The target is a lipocalin-like domain-containing protein from Bacteroidota.

Target sequence: MKTPSLLKILFIGLLIAGCTKSDGPTVIPWESYLGTYTGTAVHAFYHFDADYNPVVDFEDWTYTMTVETGAQDSMLCFLITYNDTLLETYSDVLIDETGLGQQYWGAGSSASGISVQLHEDTIDFYHYVLMGMGSSTSETFQAVK

Starting minibinder sequence: SNMTAAEIVGILAELDLLGMQYIKEVKKDPNVSEEIKELGREVIRETEKVIDYLEAKGDPNQDPLLEAAQDLLKNVRKAAAKAQ

Structure prediction before any mutation:
């Protein structure tokens, strides 16, 4: 087994996005985000290939996301269909004063969750599954009104 | 500075891959090369940094990520104890 993977991970790790702190957003009326959005998401699959080399595969997925009100104020529900077939539903996501919503779950070496960031004209959506044992997936997209 | 969920998870996904690669090499032959020993040390150091960040942030919504990082660290350290 060749071990160039350490160099690849150091290179990828240096791509950590710079922390760009905004002045906290003004109060954003959550009602303006309700509706249906469509577009392209990036699906990433981290795994080992047949020769046991770490790889990441990127694939474009289509998404349709419907944003609805949640059970209480400051909550939204996100209903997403990827590739016209894969339904994912995230109910009652609490949106904080900065427009950030998060839900996490997991056990042991596995973890999954979503992170949603509301902006004035866009919604940044991120979903991941960290399965452990060298395997994980994510979907990332920016929905535009 | 705060890291996004995507940044934290991306780092953990890569550390998980490298950690599992390290564990496999040690399991195959504990008398590993210096290159493999350095891989193990690097995974340990970087996973400890992620754990320290998550513990300092103290966000209970991220406890599953913290647990996953702690479990990875435990497994890599177990392998490191076997390495010759």
């Amino acid at each position: 087994m060749k071990t160039p993977s350490l160099l690849k991970i150091l290179f990828i790790g240096l791509l950590i996005a710079g922390c760009t702190k905004s002045d906290g957003p003004t109060v954003i009326p959550w009602e303006s985000y309700l509706g249906t959005y469509t577009g392209t998401a990036v699906h990433a699959f981290y795994h080992f290939d047949a020769d046991y080399n770490p790889v990441v595969d990127f694939e474009d997925w289509t998404y349709t996301m419907t944003v609805e009100t949640g059970a209480q104020d400051s909550m939204l529900c996100f209903l997403i269909t990827y590739n016209d077939t894969l339904l994912e539903t995230y109910s009652d996501v609490l949106i904080d004063e900065t427009g950030l919503g998060q839900q996490y779950w997991g056990a042991g070496s596995s973890a999954s969750g979503i992170s949603v960031q509301l902006h004035e004209d866009t919604i940044d959506f991120y979903h991941y599954v960290l399965m452990g044992m060298g395997s994980s997936t994510s979907e990332t997209f920016q929905a535009v009104k | 500075s705060n890291m996004t969920a995507a940044e934290i998870v991306g780092i953990l996904a890569e550390l998980d891959l490298l950690g599992m690669q390290y564990i496999k090499e040690v399991k195959k032959d504990p008398n590993v090369s210096e290159e493999i020993k350095e891989l193990g040390r690097e995974v340990i150091r970087e996973t400890e940094k992620v754990i320290d960040y998550l513990e300092a942030k103290g966000d209970p919504n991220q406890d599953p990520l913290l647990e996953a990082a702690q479990d990875l660290l435990k497994n890599v350290r177990k392998a490191a104890a076997k390495a010759q």

All structures and changes in binding described here are computed predictions, and none has been checked by measurement.

What does L65D do to the starting design, our first template? In the binder's third helix, L65 packs against target Y128. The mutant scores far below the template and is dropped. No reliable bound arrangement emerges, probably because aspartate puts a charge, costly to strip of water, where leucine covers an aromatic ring.

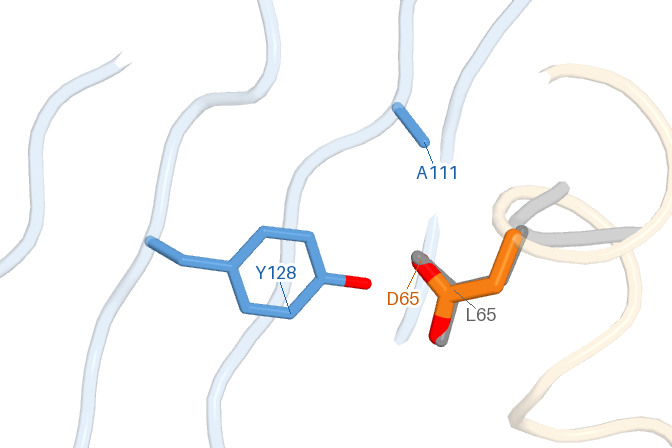
Binder edit L65D, laid onto the earlier pose near target A111 and Y128, with the old side chain gray, the new one orange and target residues blue. In every panel, a dashed line is a polar contact in that particular model; the text follows the consensus of the predictions, so the two can differ.

How do L39E and A68S fare together? Binder L39, in helix 2, has no steady target contact, while A68, in helix 3, rests on target S109. The pair is expected to enhance affinity and becomes the template. E39 stays out of contact, but S68 hydrogen-bonds to the backbone of target S109, as binder E67 loses its bond to target G108. The new bond may help, as may a more polar binder surface, but the edits cannot be credited separately.

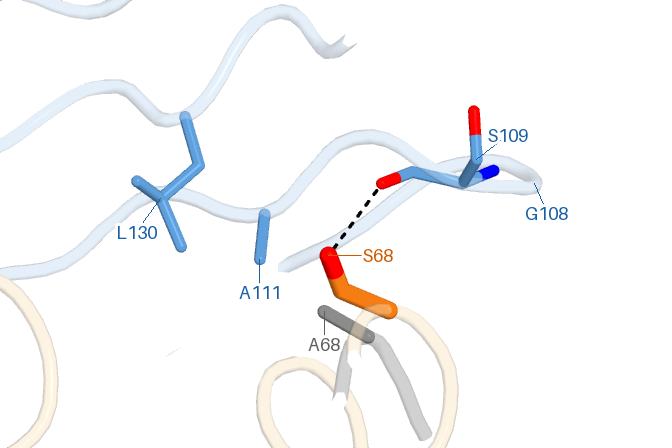
Binder edit A68S with target G108, S109, A111 and L130.

What follows from A6G with D59N? Binder A6, in helix 1, packs on target Y126, and loop residue D59 only grazes target Q102. This mutant is far inferior by the score and is set aside. G6 hardly reaches the tyrosine, N59 finds no steady partner, and binder L12 and D16 lose contacts with target L130 and S135, respectively. Flexible glycine may loosen the helix, though the loop edit could contribute.

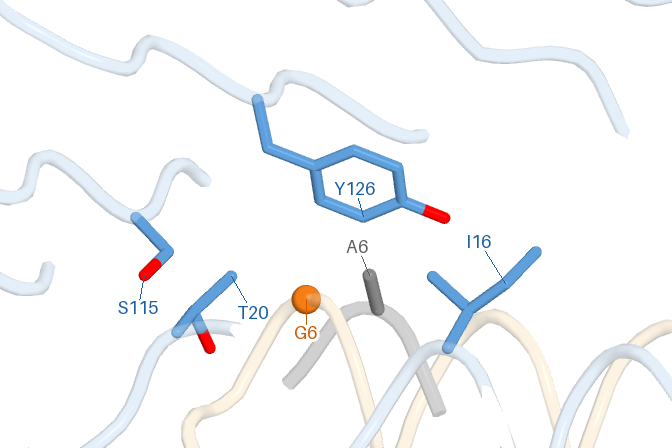
Binder edit A6G with target I16, T20, S115 and Y126.

What happens with E14R and L17F, both in helix 1? Binder E14 touches target I9, and L17 nestles among target Y46, H47, F48, P54 and G134. Predicted affinity falls sharply, so the template stays. The model cannot place this mutant with confidence. Phenylalanine may not fit the space leucine fills, but the charge reversal is also a possible cause.

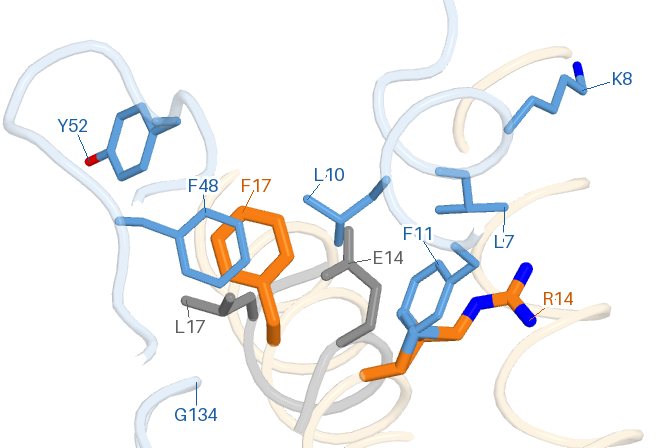
Binder edits L17F and E14R with target L7, K8, L10, F11, F48, Y52 and G134.

And E14Q combined with Q62W? Binder E14 lies against target I9, while Q62, in helix 3, packs on target Y104 and hydrogen-bonds to it. The mutant scores well below the template and is discarded. With no dependable pose, the cause is uncertain: tryptophan is much bulkier and may not preserve the hydrogen bond, and the lost charge at 14 may also matter.

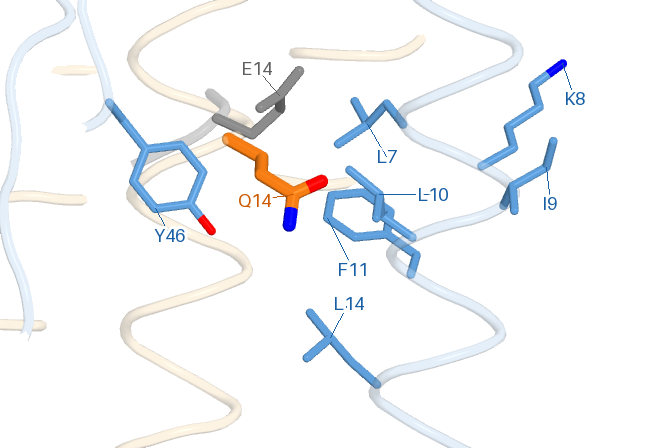
Binder edit E14Q with target L7, K8, I9, L10, F11, L14 and Y46.

What is the effect of D71N? In binder helix 3, D71 touches target S109. The score is about level, and the template is unchanged. N71 keeps that contact and adds a hydrogen bond to the backbone of target G108. Such a bond, probably exposed to water, seems to add little, and the acidic charge appears dispensable.

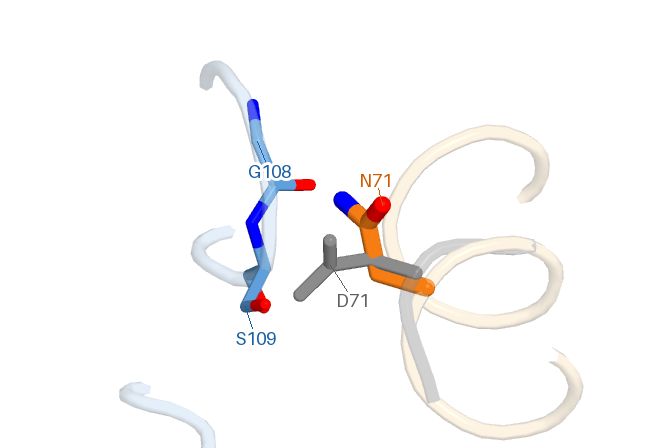
Binder edit D71N with target G108 and S109.

Where do L17G and S68A lead? Binder L17 packs into the target patch around Y46, F48 and P54, and S68 bonds to the backbone of target S109. The pair is expected to reduce affinity greatly and is not kept. No convincing complex is predicted. Glycine is the likelier cause, since it removes a large nonpolar contact and favors helix poorly, although the serine hydroxyl goes too.

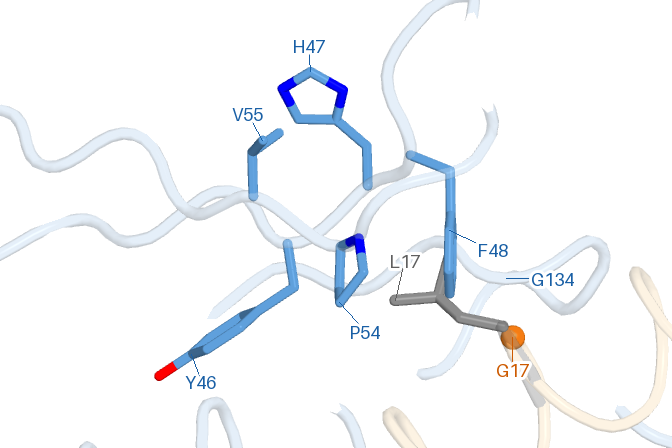
Binder edit L17G with target Y46, H47, F48, P54, V55 and G134.

How does the binder respond to E7D and E42Q? Its E7, in helix 1, touches target A17, and its E42, in helix 2, touches target L6. The mutant is inferior by the score, so the template stands. The pose shifts: D7 has no steady contact, and Q42 meets target I9, which binder E14 leaves. Aspartate's shorter reach and weaker helix preference might contribute, but neither edit is isolated.

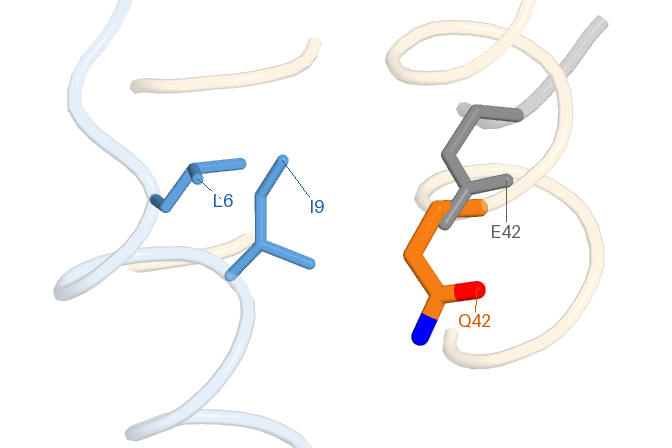
Binder edit E42Q with target L6 and I9.

What about A6P with A13S? These alanines in binder helix 1 rest on target Y126 and Y46, respectively. This mutant scores above the template and replaces it. Both contacts survive, and S13 adds a hydrogen bond to target S136. Serine plausibly supplies a polar partner with little added bulk, while proline suits the first turn of a helix and offers a ring to the tyrosine. Either or both may be responsible.

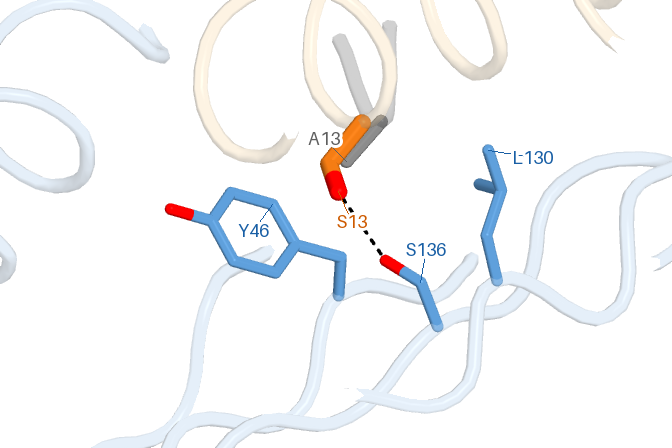
Binder edit A13S with target Y46, L130 and S136.

What comes of Q21M and P64T? Binder Q21, in helix 1, packs on target F48 and P54, while P64, early in helix 3, lies against target W105, G106 and A111. A large reduction in affinity is expected, and neither edit is retained. The binder has no well-defined placement. Losing proline's rigid ring beside the tryptophan could be the reason, as could losing glutamine's polar tip.

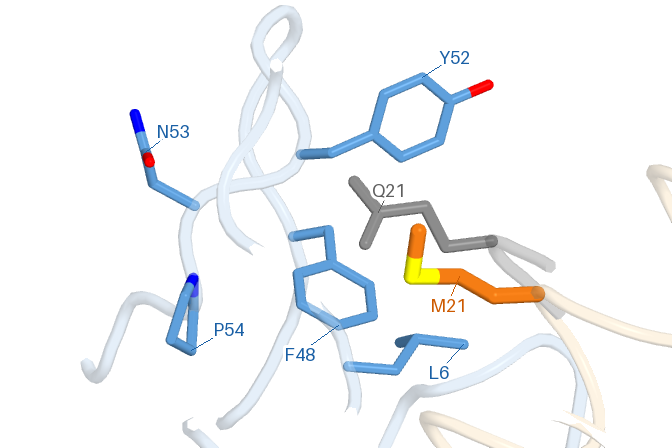
Binder edit Q21M with target L6, F48, Y52, N53 and P54.

How does M20T fare alongside S68A? Binder M20, in helix 1, packs on target F48 and M133 and bonds through its backbone to target Y52; S68 packs on target S109 and bonds to its backbone. The mutant is superior by the score and becomes the template. T20 keeps the packing and gains a hydrogen bond to the backbone of target G134, while A68 touches S109 without bonding. Threonine's methyl and hydroxyl may suit this mixed site, though its share is not isolated. The serine bond at 68 evidently is not essential.

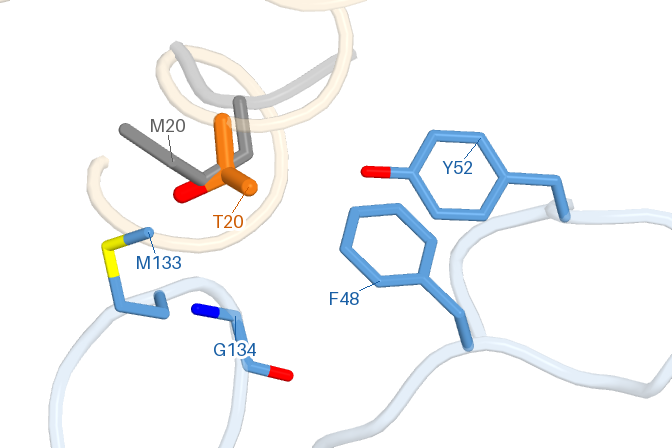
Binder edit M20T with target F48, Y52, M133 and G134.

What does A5M change? Near the start of binder helix 1, A5 touches only target Y126. The edit is expected to enhance affinity and is carried forward. M5 reaches across target Q102, Y104, I114, S115, Y126 and Y128, while binder N61 and P64 lose their packing on Y104. The long, flexible side chain probably fills a tyrosine-lined space that alanine leaves open, and this time the gain belongs to a single edit.

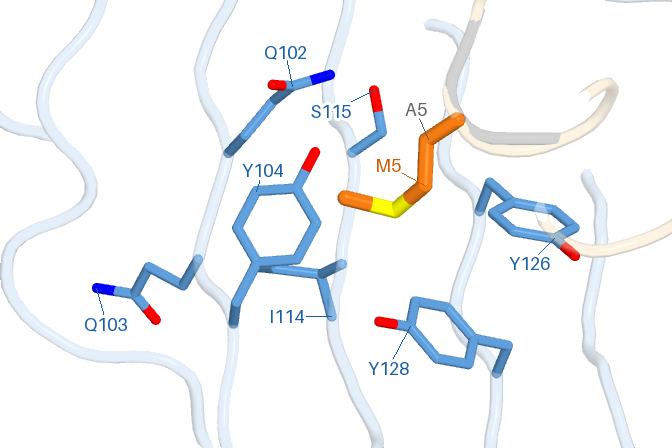
Binder edit A5M, with the old binder laid onto the new pose, near target Q102, Q103, Y104, I114, S115, Y126 and Y128.

What results from E39Q with N61D? Binder E39, in helix 2, just brushes target M1, and N61, in helix 3, does the same with target Y104. The mutant scores about the same as the template, which is retained. Q39 has no steady contact, and D61 packs on Y104. Both edits preserve size at the fringe of the interface, where moving a charge seems to matter little.

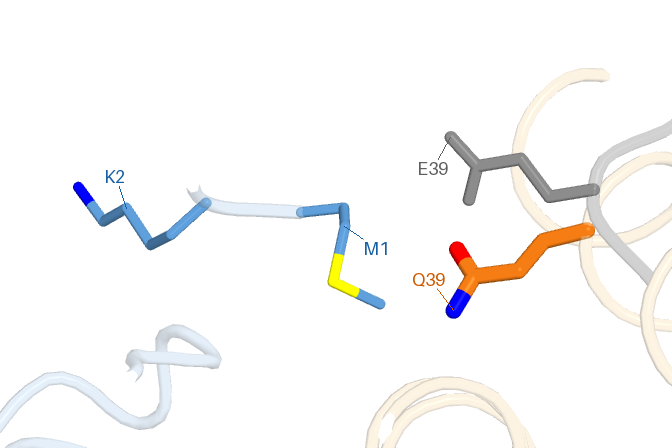
Binder edit E39Q with target M1 and K2.

What happens when V9L and S13Q are made in helix 1? Binder V9 packs on target Y126, Y128 and L130, while S13 touches target Y46 and bonds to target S136. The score drops far below the template's, and both edits are rejected. L9 trades target L130 for Y104, and Q13 hydrogen-bonds to target Y126, S136 and the backbone of T137. However, binder M5 loses target Q102, I114 and S115. The larger side chains may displace methionine, a cost the added bonds apparently do not repay.

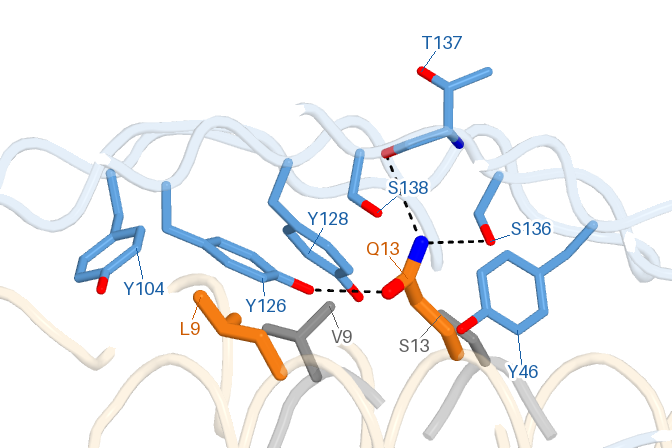
Binder edits S13Q and V9L with target Y46, Y104, Y126, Y128, S136, T137 and S138.

Does E35D make a difference? Binder E35, in helix 2, has no regular partner on the target. Expected affinity is essentially unchanged, as is the template. The pose shifts, but D35 also stays out of contact, so shortening this acid likely matters little to the interface.

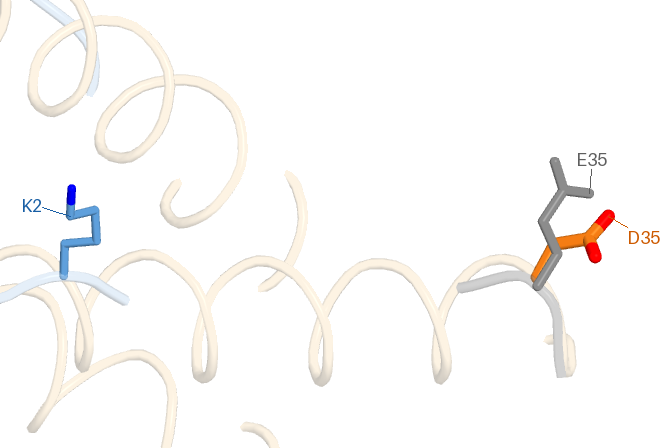
Binder edit E35D with target K2.

How does Q62E compare? Binder Q62, in helix 3, packs against target Y104 and hydrogen-bonds to it. The two designs are about even by the score, so the edit is not adopted. E62 keeps both interactions, presumably because glutamate has nearly the same shape and can accept a bond from the tyrosine hydroxyl.

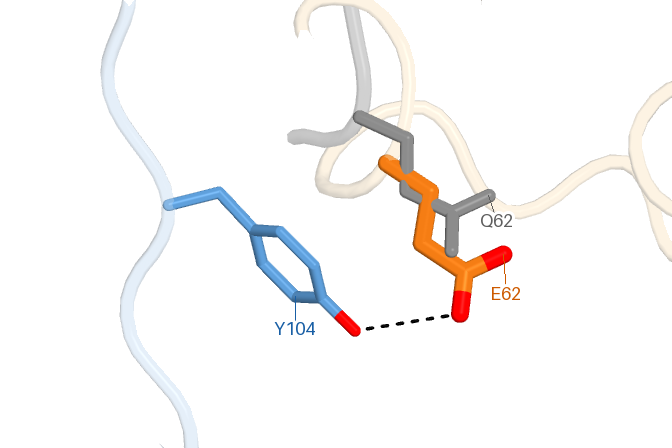
Binder edit Q62E with target Y104.

What does L18Y do? Binder L18, in helix 1, makes no lasting contact with the target. The mutant scores on a par with the template and is not taken up. Y18 reaches target P54, while binder Q21 and E67 lose touch with target M1 and G108, respectively. These peripheral changes may simply cancel.

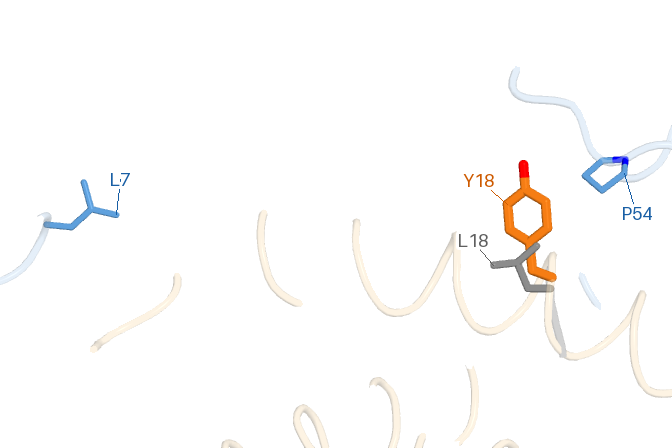
Binder edit L18Y with target L7 and P54.

The best design overall is the template produced by A5M, which scores far above the start and has a confidently predicted interface. It carries A5M, A6P, A13S, M20T and L39E, with position 68 back at alanine.

Final sequence: SNMTMPEIVGILSELDLLGTQYIKEVKKDPNVSEEIKEEGREVIRETEKVIDYLEAKGDPNQDPLLEAAQDLLKNVRKAAAKAQ

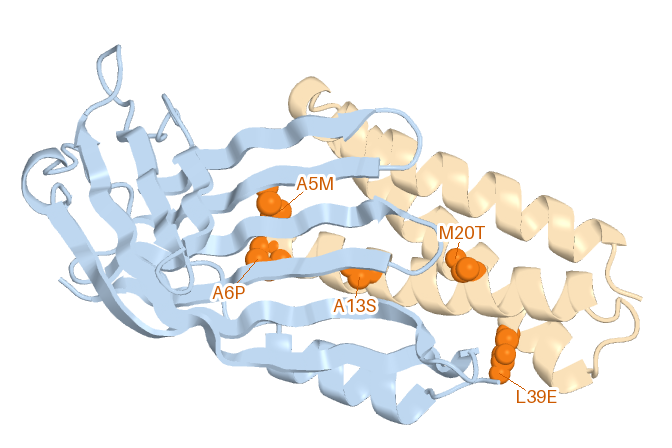
The whole final complex, with the target pale blue, the binder pale orange and side chains that differ from the start as orange spheres.

The predictions favor a binder whose first helix lays closely fitted side chains along the target's aromatic surface. Position 5 wants a long nonpolar residue such as methionine, reaching among target Y104, I114, Y126 and Y128. Proline at 6 and valine at 9 cover target Y126, and leucine at 17 fills the patch around target Y46, F48 and P54, with binder Q21 beside it. Small hydroxyl residues appear to suit 13 and 20, bonding to target S136 and the G134 backbone, while binder D16 bonds to the backbone of target G134 and S135.

In helix 3, the predictions favor leucine at 65 against target Y128, proline at 64 beside target W105, and glutamine or glutamate at 62 for target Y104. The edits tried at binder positions 18, 35, 61 and 71 make little difference. The clearest thing to avoid is an acid at 65. Glycine at 6 or 17, extra bulk at 9, 13, 17 or 62, and replacing binder E14, Q21 or P64 also look risky, though that evidence comes only from paired edits.